The target is a peptidase C39 family protein: MPTWLPVPHLKQLADGYCLPACVQMVLAFWGIKQGQTEIARQLQTIPGAGTPGSRLRLLASSTLNVTYQEAELVDLQAALAAGVPPIVLVHTAELPYWQMSFAHAVVLVGLDAETAVLHDPAWDTAAVRVPLSDFLLAWDEMVNLCALIQKK

The starting design is an 87-residue minibinder: MKFRYTLESTDGDRISIEGENFTVSLEILSPTTAILTFRDKDTGETYRFRVDLPEDKKIRGKASDAQLLVILRRIAKGKAKLTKIKD

Modelled complex:
């Protein structure tokens, strides 16, 4: 049975803001209210150009634990089971609901043997369901990069 | 494992595979090469294929069900070269 975390869906403010929006969703899940513009400033986001995922480490503080590294499917399963929604990098060309090809960030909110459930900050609709094989390929194109953000 | 694929080799050979009718195994030879073996559950016949990936699409990690799904999906999308291995 899928583990499904009640992450609030929030849309990115502009092109290049997928990562700040994913952070905003995860912080909101932890009960931390922070504006997307302020998060983008902390990440040194360039509007229209995006943010390298490695800059997520800039969010680490006395109150936040942040990891950003390559992972495996079992690590995503473990994170969801522990109540931690991963931020994952995906190549949109491999996702069935996208028509464009670029590096992107989404929040993984659910996962089972056949399906991944994503909060995509580029879309207004929460909880986009994709086949697990499509998700895994899209993630593999981005070297299985995954960030976990938790309150200390 | 659930999958249904029609695979086509560079020689033009085609095989239609349903996960229910075949056992599938993956042997990783290098970051860009692997062997897929399909065994027909009814006849016992095996079909072996060499998979070649582009240098920028290297196989990550160990052989696993997740890696098998990724490789099969790449093949289905025409993004891996498949060569039938003769016994």
């Amino acid at each position: 049975m899928p583990t499904w975390l009640p992450v609030p869906h929030l849309k990115q403010l502009a092109d290049g803001y997928c990562l700040p929006a994913c952070v905003q969703m995860v912080l909101a899940f932890w009960g931390i209210k922070q504006g997307q513009t302020e998060i983008a400033r902390q990440l040194q986001t360039i509007p229209g150009a995006g943010t390298p995922g490695s800059r997520l480490r800039l969010l680490a503080s006395s109150t936040l634990n942040v990891t950003y590294q390559e992972a495996e499917l079992v690590d995503l399963q473990a994170a969801l089971a522990a109540g931690v929604p991963p931020i994952v990098l995906v190549h949109t060309a491999e996702l069935p609901y996208w028509q464009m090809s670029f590096a992107h960030a989404v929040v993984l909110v659910g996962l089972d043997a056949e399906t991944a459930v994503l909060h995509d900050p580029a879309w207004d609709t929460a909880a986009v369901r994709v086949p697990l094989s499509d998700f895994l390929l899209a993630w593999d194109e981005m070297v299985n990069l995954c960030a976990l953000i938790q309150k200390k | 494992m659930k999958f249904r694929y029609t695979l086509e080799s560079t020689d033009g050979d085609r095989i239609s595979i349903e996960g229910e009718n075949f056992t599938v195994s993956l042997e990783i030879l290098s970051p860009t090469t692997a062997i897929l073996t399909f065994r027909d559950k009814d006849t016992g016949e095996t079909y072996r294929f060499r998979v070649d990936l582009p240098e920028d699409k290297k196989i990550r990690g160990k052989a696993s069900d997740a890696q098998l799904l990724v490789i099969l999906r790449r093949i289905a999308k025409g993004k891996a070269k498949l060569t039938k291995i003769k016994d």

The site is largely helical. On the target, Leu73, Leu132, Leu136 and Leu137 offer nonpolar surface, Ser133 offers a hydroxyl, and Glu94, Glu114, Asp134, Asp140 and Glu141 supply negative charge.

All structures and effects come from comparing predicted complexes, and none is measured. Each mutant is built on the best design so far, called the parent. Residues belong to the binder unless assigned to the target.

## Mutant 1

Ala66Gly/Arg73Tyr/Arg74Ala alters the helix of the starting design, which has no reliable placement on the target. The model suggests that these swaps loosen binding. The mutant cannot be placed either, so contacts offer no explanation.

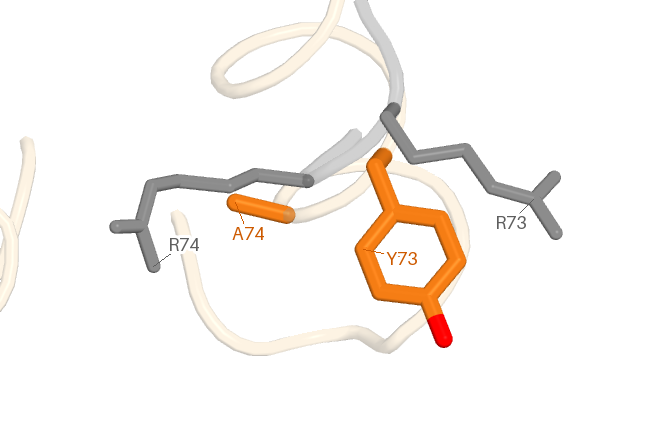
Arg74Ala and Arg73Tyr, with the old binder overlaid on the new pose: old side chains are gray, new ones orange, and target residues, blue elsewhere, are too distant to draw. Each close-up shows one of several predicted models, with close polar atoms joined by dashes; the description keeps to bonds found in a majority of the models.

## Mutant 2

Ala66Val/Arg73Glu revisits two helix positions whose partners are unknown. Against the parent, the prediction is worse. Placement remains uncertain, although reversing a positive charge may be costly near an acidic site.

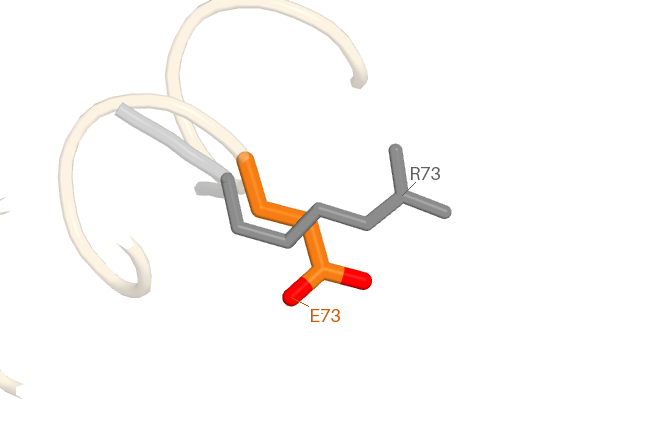
Arg73Glu, with the old binder overlaid on the new pose and no target residue nearby.

## Mutant 3

Ala66Glu/Arg73Tyr/Lys79Val changes the same pair and a loop lysine, all without assignable contacts. The combination seems unfavorable to predicted binding. Again no dependable pose emerges; lost positive charge is a possible cause shared with the earlier mutants.

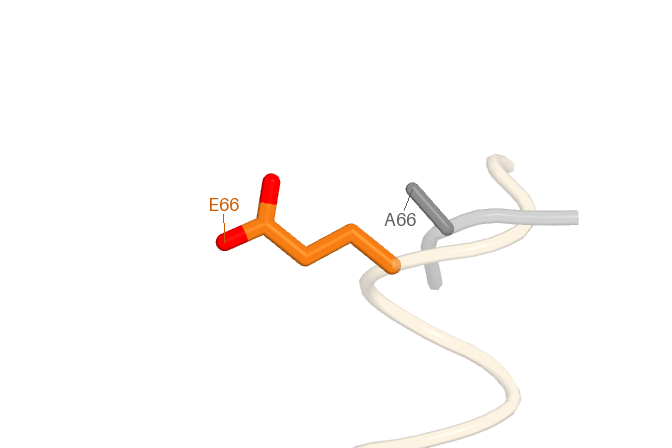
Ala66Glu, with the old binder superposed on the new pose and no target residue in range.

## Mutant 4

Gly19Ser/Asp40Lys/Val70Ile/Arg73Gln alters a loop, a strand and the helix of the still unplaced design. Judged against the parent, it confers improved predicted binding and is carried forward.

A defined interface appears. Ile70 rests against target Leu136, Leu137 and Asp140, while Gln73 hydrogen-bonds to target Ser133 and Asp134 and touches target Leu137. Ser19 and Lys40 make no steady contact. Nonpolar packing beside hydrogen bonds plausibly suits this surface, but no single swap can be credited.

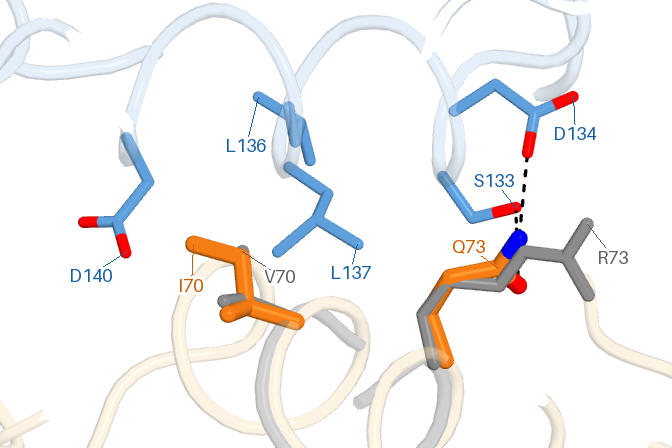
Arg73Gln and Val70Ile with target Ser133, Asp134, Leu136, Leu137 and Asp140.

## Mutant 5

Tyr5Gln/Gln73Ala replaces a strand tyrosine that grazes target Ser133 and the glutamine bonded to target Ser133 and Asp134. Following these swaps, the complex is predicted to be far less stable. The pose becomes uncertain, perhaps because a methyl group cannot supply glutamine's hydrogen bonds.

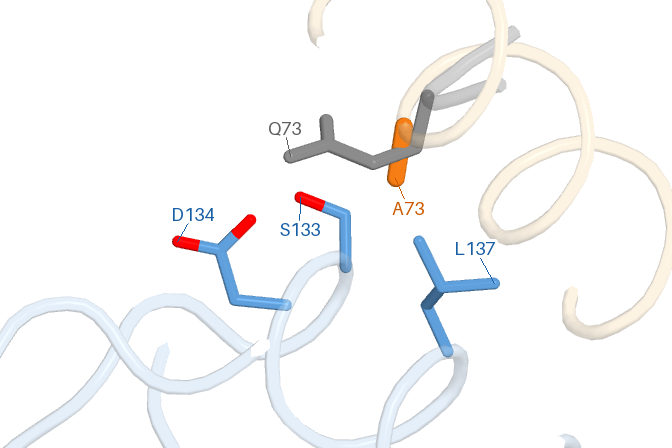
Gln73Ala with target Ser133, Asp134 and Leu137.

## Mutant 6

Lys2Gly/Gln73Thr/Lys77Arg changes that glutamine along with Lys2, which lies against target Glu114, and Lys77, which forms a salt bridge with target Glu94. The modeled complex suggests looser binding. New contacts cannot be assigned, but threonine may be too short to reach glutamine's partners.

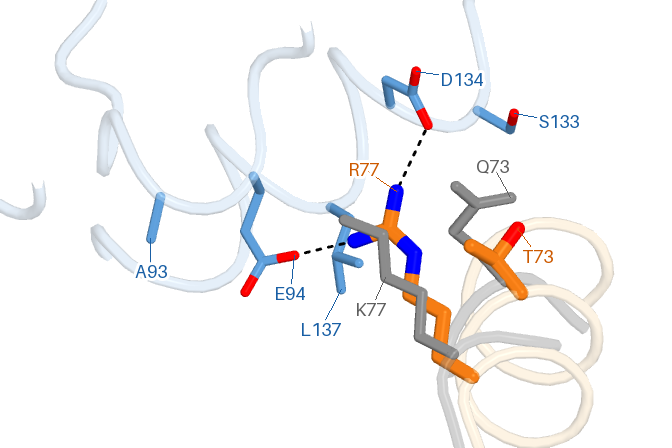
Lys77Arg and Gln73Thr with target Ala93, Glu94, Ser133, Asp134 and Leu137.

## Mutant 7

Lys57Gly/Ala66Arg/Gln73Glu replaces a loop lysine paired with target Glu141, an alanine against target Leu73, and the hydrogen-bonding glutamine. The computed result is far worse than the parent's, with no reliable pose. Glycine cannot form the salt bridge, arginine may crowd the leucine, and glutamate may repel target Asp134.

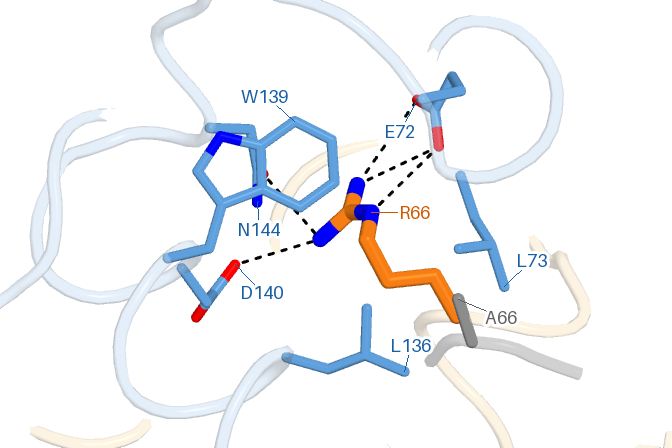
Ala66Arg with target Glu72, Leu73, Leu136, Trp139, Asp140 and Asn144.

## Mutant 8

Tyr5Phe/Thr32Arg removes the hydroxyl from the ring grazing target Ser133 and changes a loop residue without steady target contact. The pair seems favorable to predicted binding, and both swaps are kept.

Neither position gains a partner. Elsewhere, Gln73 now also packs against target Asp134, while Lys57 loses packing with target Glu141 but retains its salt bridge. These shifts hardly explain the gain, though added positive charge may help.

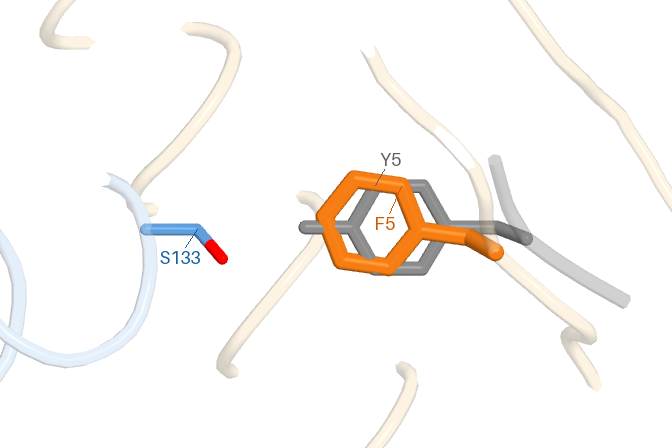
Tyr5Phe beside target Ser133.

## Mutant 9

Phe49Tyr/Lys57Phe/Gln73Ala/Lys84Arg changes two noncontacting strand residues, the lysine bridging to target Glu141, and the glutamine bonded to target Ser133 and Asp134. Relative to the parent, it confers greatly diminished predicted binding.

Phe57 only brushes target Asp140, and Ala73 touches target Ser133 without hydrogen bonding. Arg74 also loses its bridge to target Asp140. These polar losses probably outweigh new contacts, including a bridge from Lys77 to target Asp134.

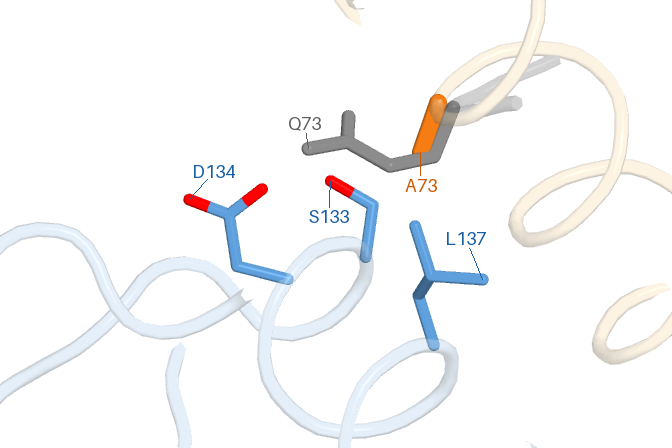
Gln73Ala beside target Ser133, Asp134 and Leu137.

## Mutant 10

Arg60Glu/Lys77Val replaces two basic residues. Loop residue Arg60 bridges to target Asp140, hydrogen-bonds to its backbone and to target Asn144, and touches target Val143; Lys77 pairs with target Glu94. After the swaps, the modeled complex is much less stable and its pose uncertain. Losing both bridges while introducing an acid near target Asp140 is a likely cause.

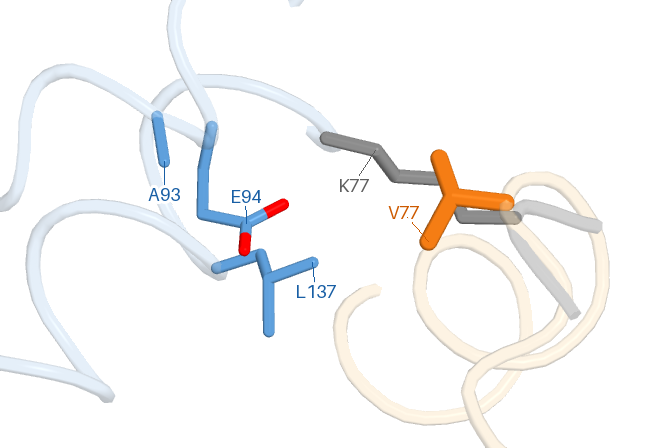
Lys77Val, overlaid on the parent's pose, with target Ala93, Glu94 and Leu137.

## Mutant 11

Lys2Gly/Lys79Arg changes the loop lysines that respectively touch target Glu114 and bridge to target Glu94. The model suggests that binding loosens. Arg79 preserves the bridge, but Gly2 only skims target Ala113 and Glu114, and Gln73 loses its packing against target Asp134. Reduced packing may be responsible, though neither swap is isolated.

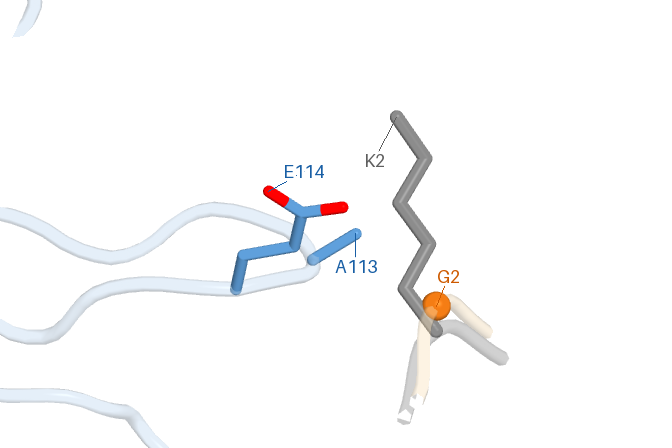
Lys2Gly with target Ala113 and Glu114.

## Mutant 12

Lys2Arg/Ile17Val/Ile70Val/Gln73Arg changes the lysine on target Glu114, a noncontacting strand residue, and the helix pair facing target Ser133, Asp134, Leu136, Leu137 and Asp140. Mutant and parent are predicted to be about equivalent, and the parent stays.

Arg2 adds a bridge to target Glu114, and Val70 retains isoleucine's partners. Arg73 hydrogen-bonds to target Ser133 and bridges to target Asp134, apparently filling glutamine's role. Val70 and Arg73 are the starting residues, which cautions against crediting mutant 4's gain to these positions alone.

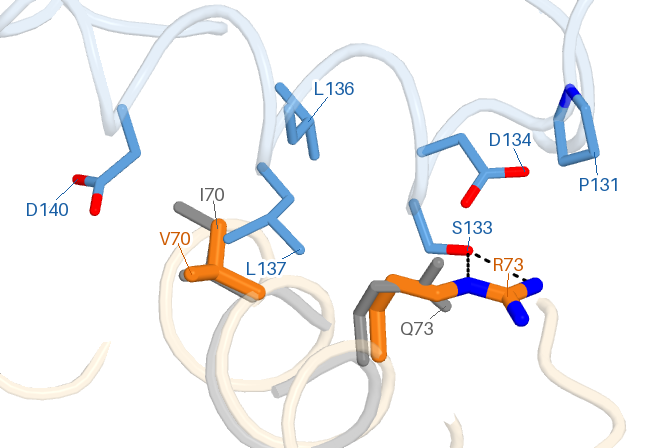
Gln73Arg and Ile70Val with target Ser133, Asp134, Leu136, Leu137 and Asp140.

## Mutant 13

Glu18Ser/Leu68Ile/Ile75Val alters one strand and two helix residues, none in steady contact with the target. Placed in the parent, the swaps appear favorable to computed binding and are retained. The new residues also stay off the interface, while Lys57 regains packing against target Glu141. Removing an acid or subtly resettling the helix could contribute.

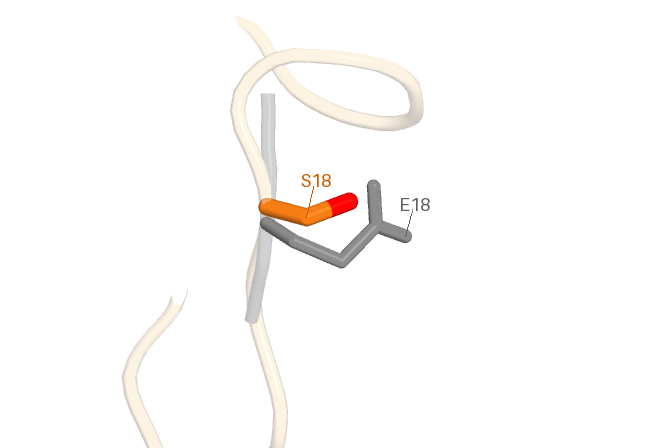
Glu18Ser, with no target residue close enough to draw.

## Mutant 14

Lys57Gln/Ala66Met/Arg74Ala replaces the lysine paired with target Glu141, the alanine on target Leu73, and an arginine that lies against target Leu137 while bridging to target Asp140 and Glu141. Judged against the parent, predicted binding is sharply diminished.

The binder adopts a different pose. Met66 meets target Leu111, Ala113 and Leu132, with a backbone hydrogen bond to that alanine, while Gln57 and Ala74 merely graze the target. Lost bridges and extra bulk at position 66 may both displace the helix.

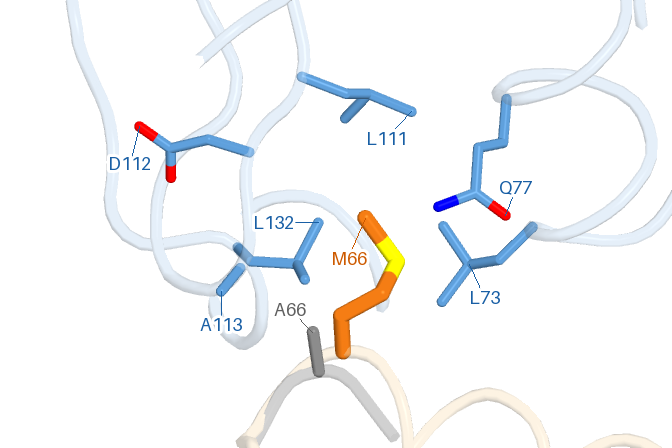
Ala66Met, with the old binder overlaid on the new pose, near target Leu73, Leu111, Ala113 and Leu132.

## Mutant 15

Ile70Asn/Gln73Asp changes the isoleucine covering target Leu136 and Leu137 and the glutamine bonded to target Ser133 and Asp134. Following these swaps, the complex is expected to be far less stable.

In an altered pose, Asn70 hydrogen-bonds to target Asp134 and the backbone of target Ser133, and Asp73 bonds to the same serine. These bonds probably cannot repay the loss of nonpolar packing and the addition of an acid.

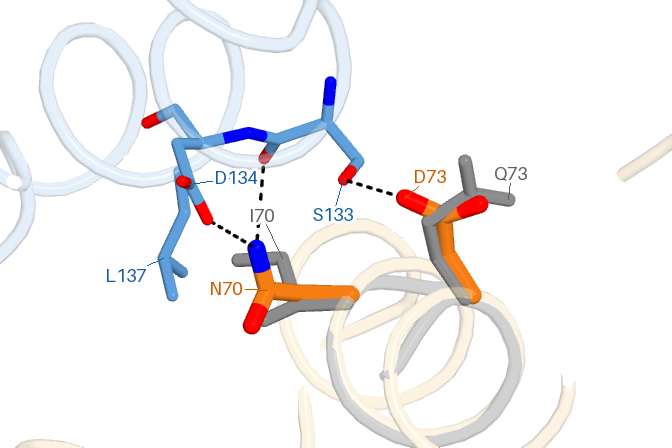
Ile70Asn and Gln73Asp, with the old binder overlaid on the new pose, near target Ser133, Asp134 and Leu137.

## Mutant 16

Arg60Lys/Gln73Ala/Lys79Met changes the arginine contacting target Asp140, Val143 and Asn144, the hydrogen-bonding glutamine, and a lysine paired with target Glu94. The modeled complex suggests much looser binding.

Lys60 keeps only the bridge to target Asp140, Ala73 scarcely reaches the target, and Met79 touches target Glu94 without a complementary charge. Every mutant carrying Ala73 has fared much worse, which implicates its missing hydrogen bonds without isolating them.

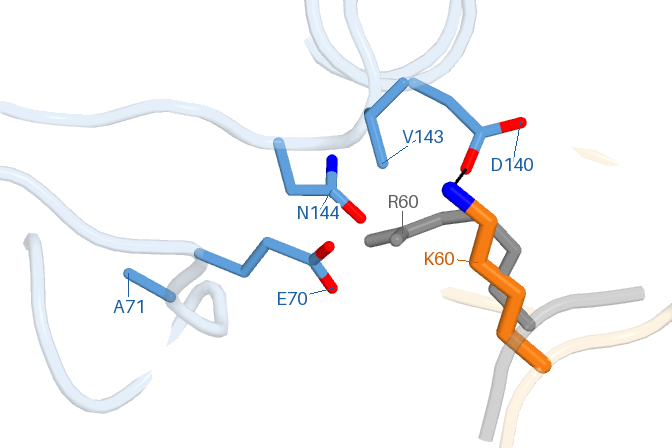
Arg60Lys with target Glu70, Ala71, Asp140, Val143 and Asn144.

## Mutant 17

Ile17Val/Pro31Asp/Ile35Val shortens two strand residues and replaces a loop proline, none with a steady target partner. Against the parent, the prediction is better, and all three swaps are kept. No contact is gained, so the interface does not explain the result; an effect on the binder's own fold is possible.

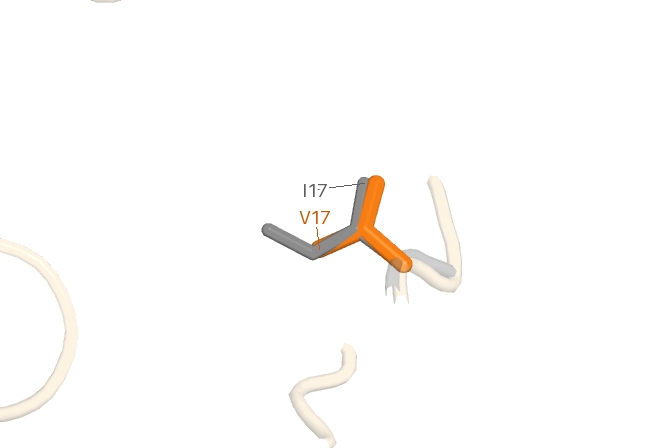
Ile17Val, with no target residue nearby.

## Mutant 18

Leu69Val/Lys77Tyr changes a helix leucine resting on target Leu132, Ser133 and Leu136, and a lysine bridging to target Glu94. The pair seems strongly unfavorable to predicted binding.

Val69 reaches only the serine. Tyr77 trades the bridge for a hydrogen bond to target Asp134 and contact with target Leu137. Met1 now touches target Leu132 and Leu136, but apparently cannot make up for the shorter side chain and lost charge.

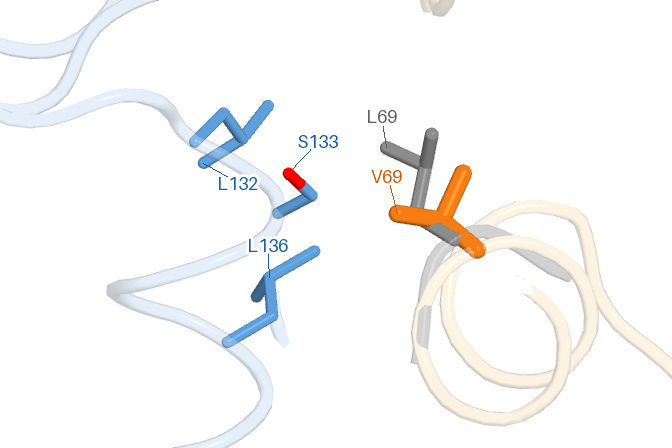
Leu69Val with target Leu132, Ser133 and Leu136.

## The resulting design

The best design overall is mutant 17, predicted to bind far better than the start through a confidently modeled interface. It accumulates the swaps of mutants 4, 8, 13 and 17.

Its sequence is: MKFRFTLESTDGDRISVSSENFTVSLEILSDRTAVLTFRKKDTGETYRFRVDLPEDKKIRGKASDAQILIILQRVAKGKAKLTKIKD

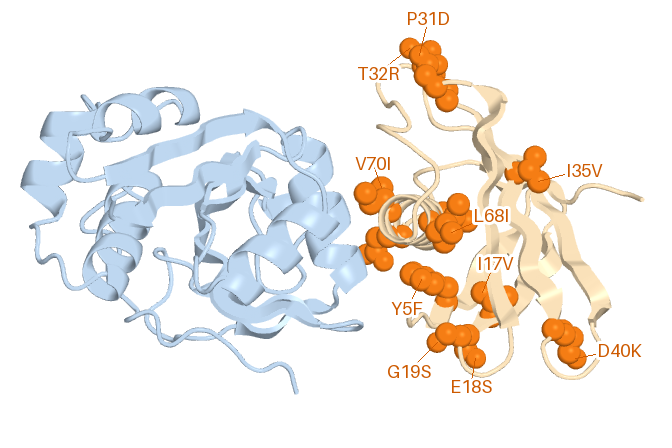
The final complex, with the target pale blue, the binder pale orange, and side chains that differ from the start as orange spheres.

The predictions favor a helix that lays nonpolar side chains on the target's leucines. Small Ala66 meets target Leu73, Leu69 reaches target Leu132 and Leu136, and isoleucine or valine at 70 covers target Leu136 and Leu137. Position 73 appears to need a long hydrogen-bond donor, glutamine or arginine, for target Ser133 and Asp134.

Around this core, the predictions favor basic residues facing the target's acids. Lys57 pairs with target Glu141, Arg60 with target Asp140, and Arg74 with both. Lys77 and Lys79 share target Glu94, and Lys2 lies against target Glu114. Swaps away from the interface also merit testing, since several improvements involve no new contact at the changed positions.

Because the swaps come in groups, the warnings are inferences. The predictions disfavor short or acidic residues at 73, bulk at 66, a shorter side chain at 69, a polar one at 70, and removal or reversal of the positive charges that form salt bridges.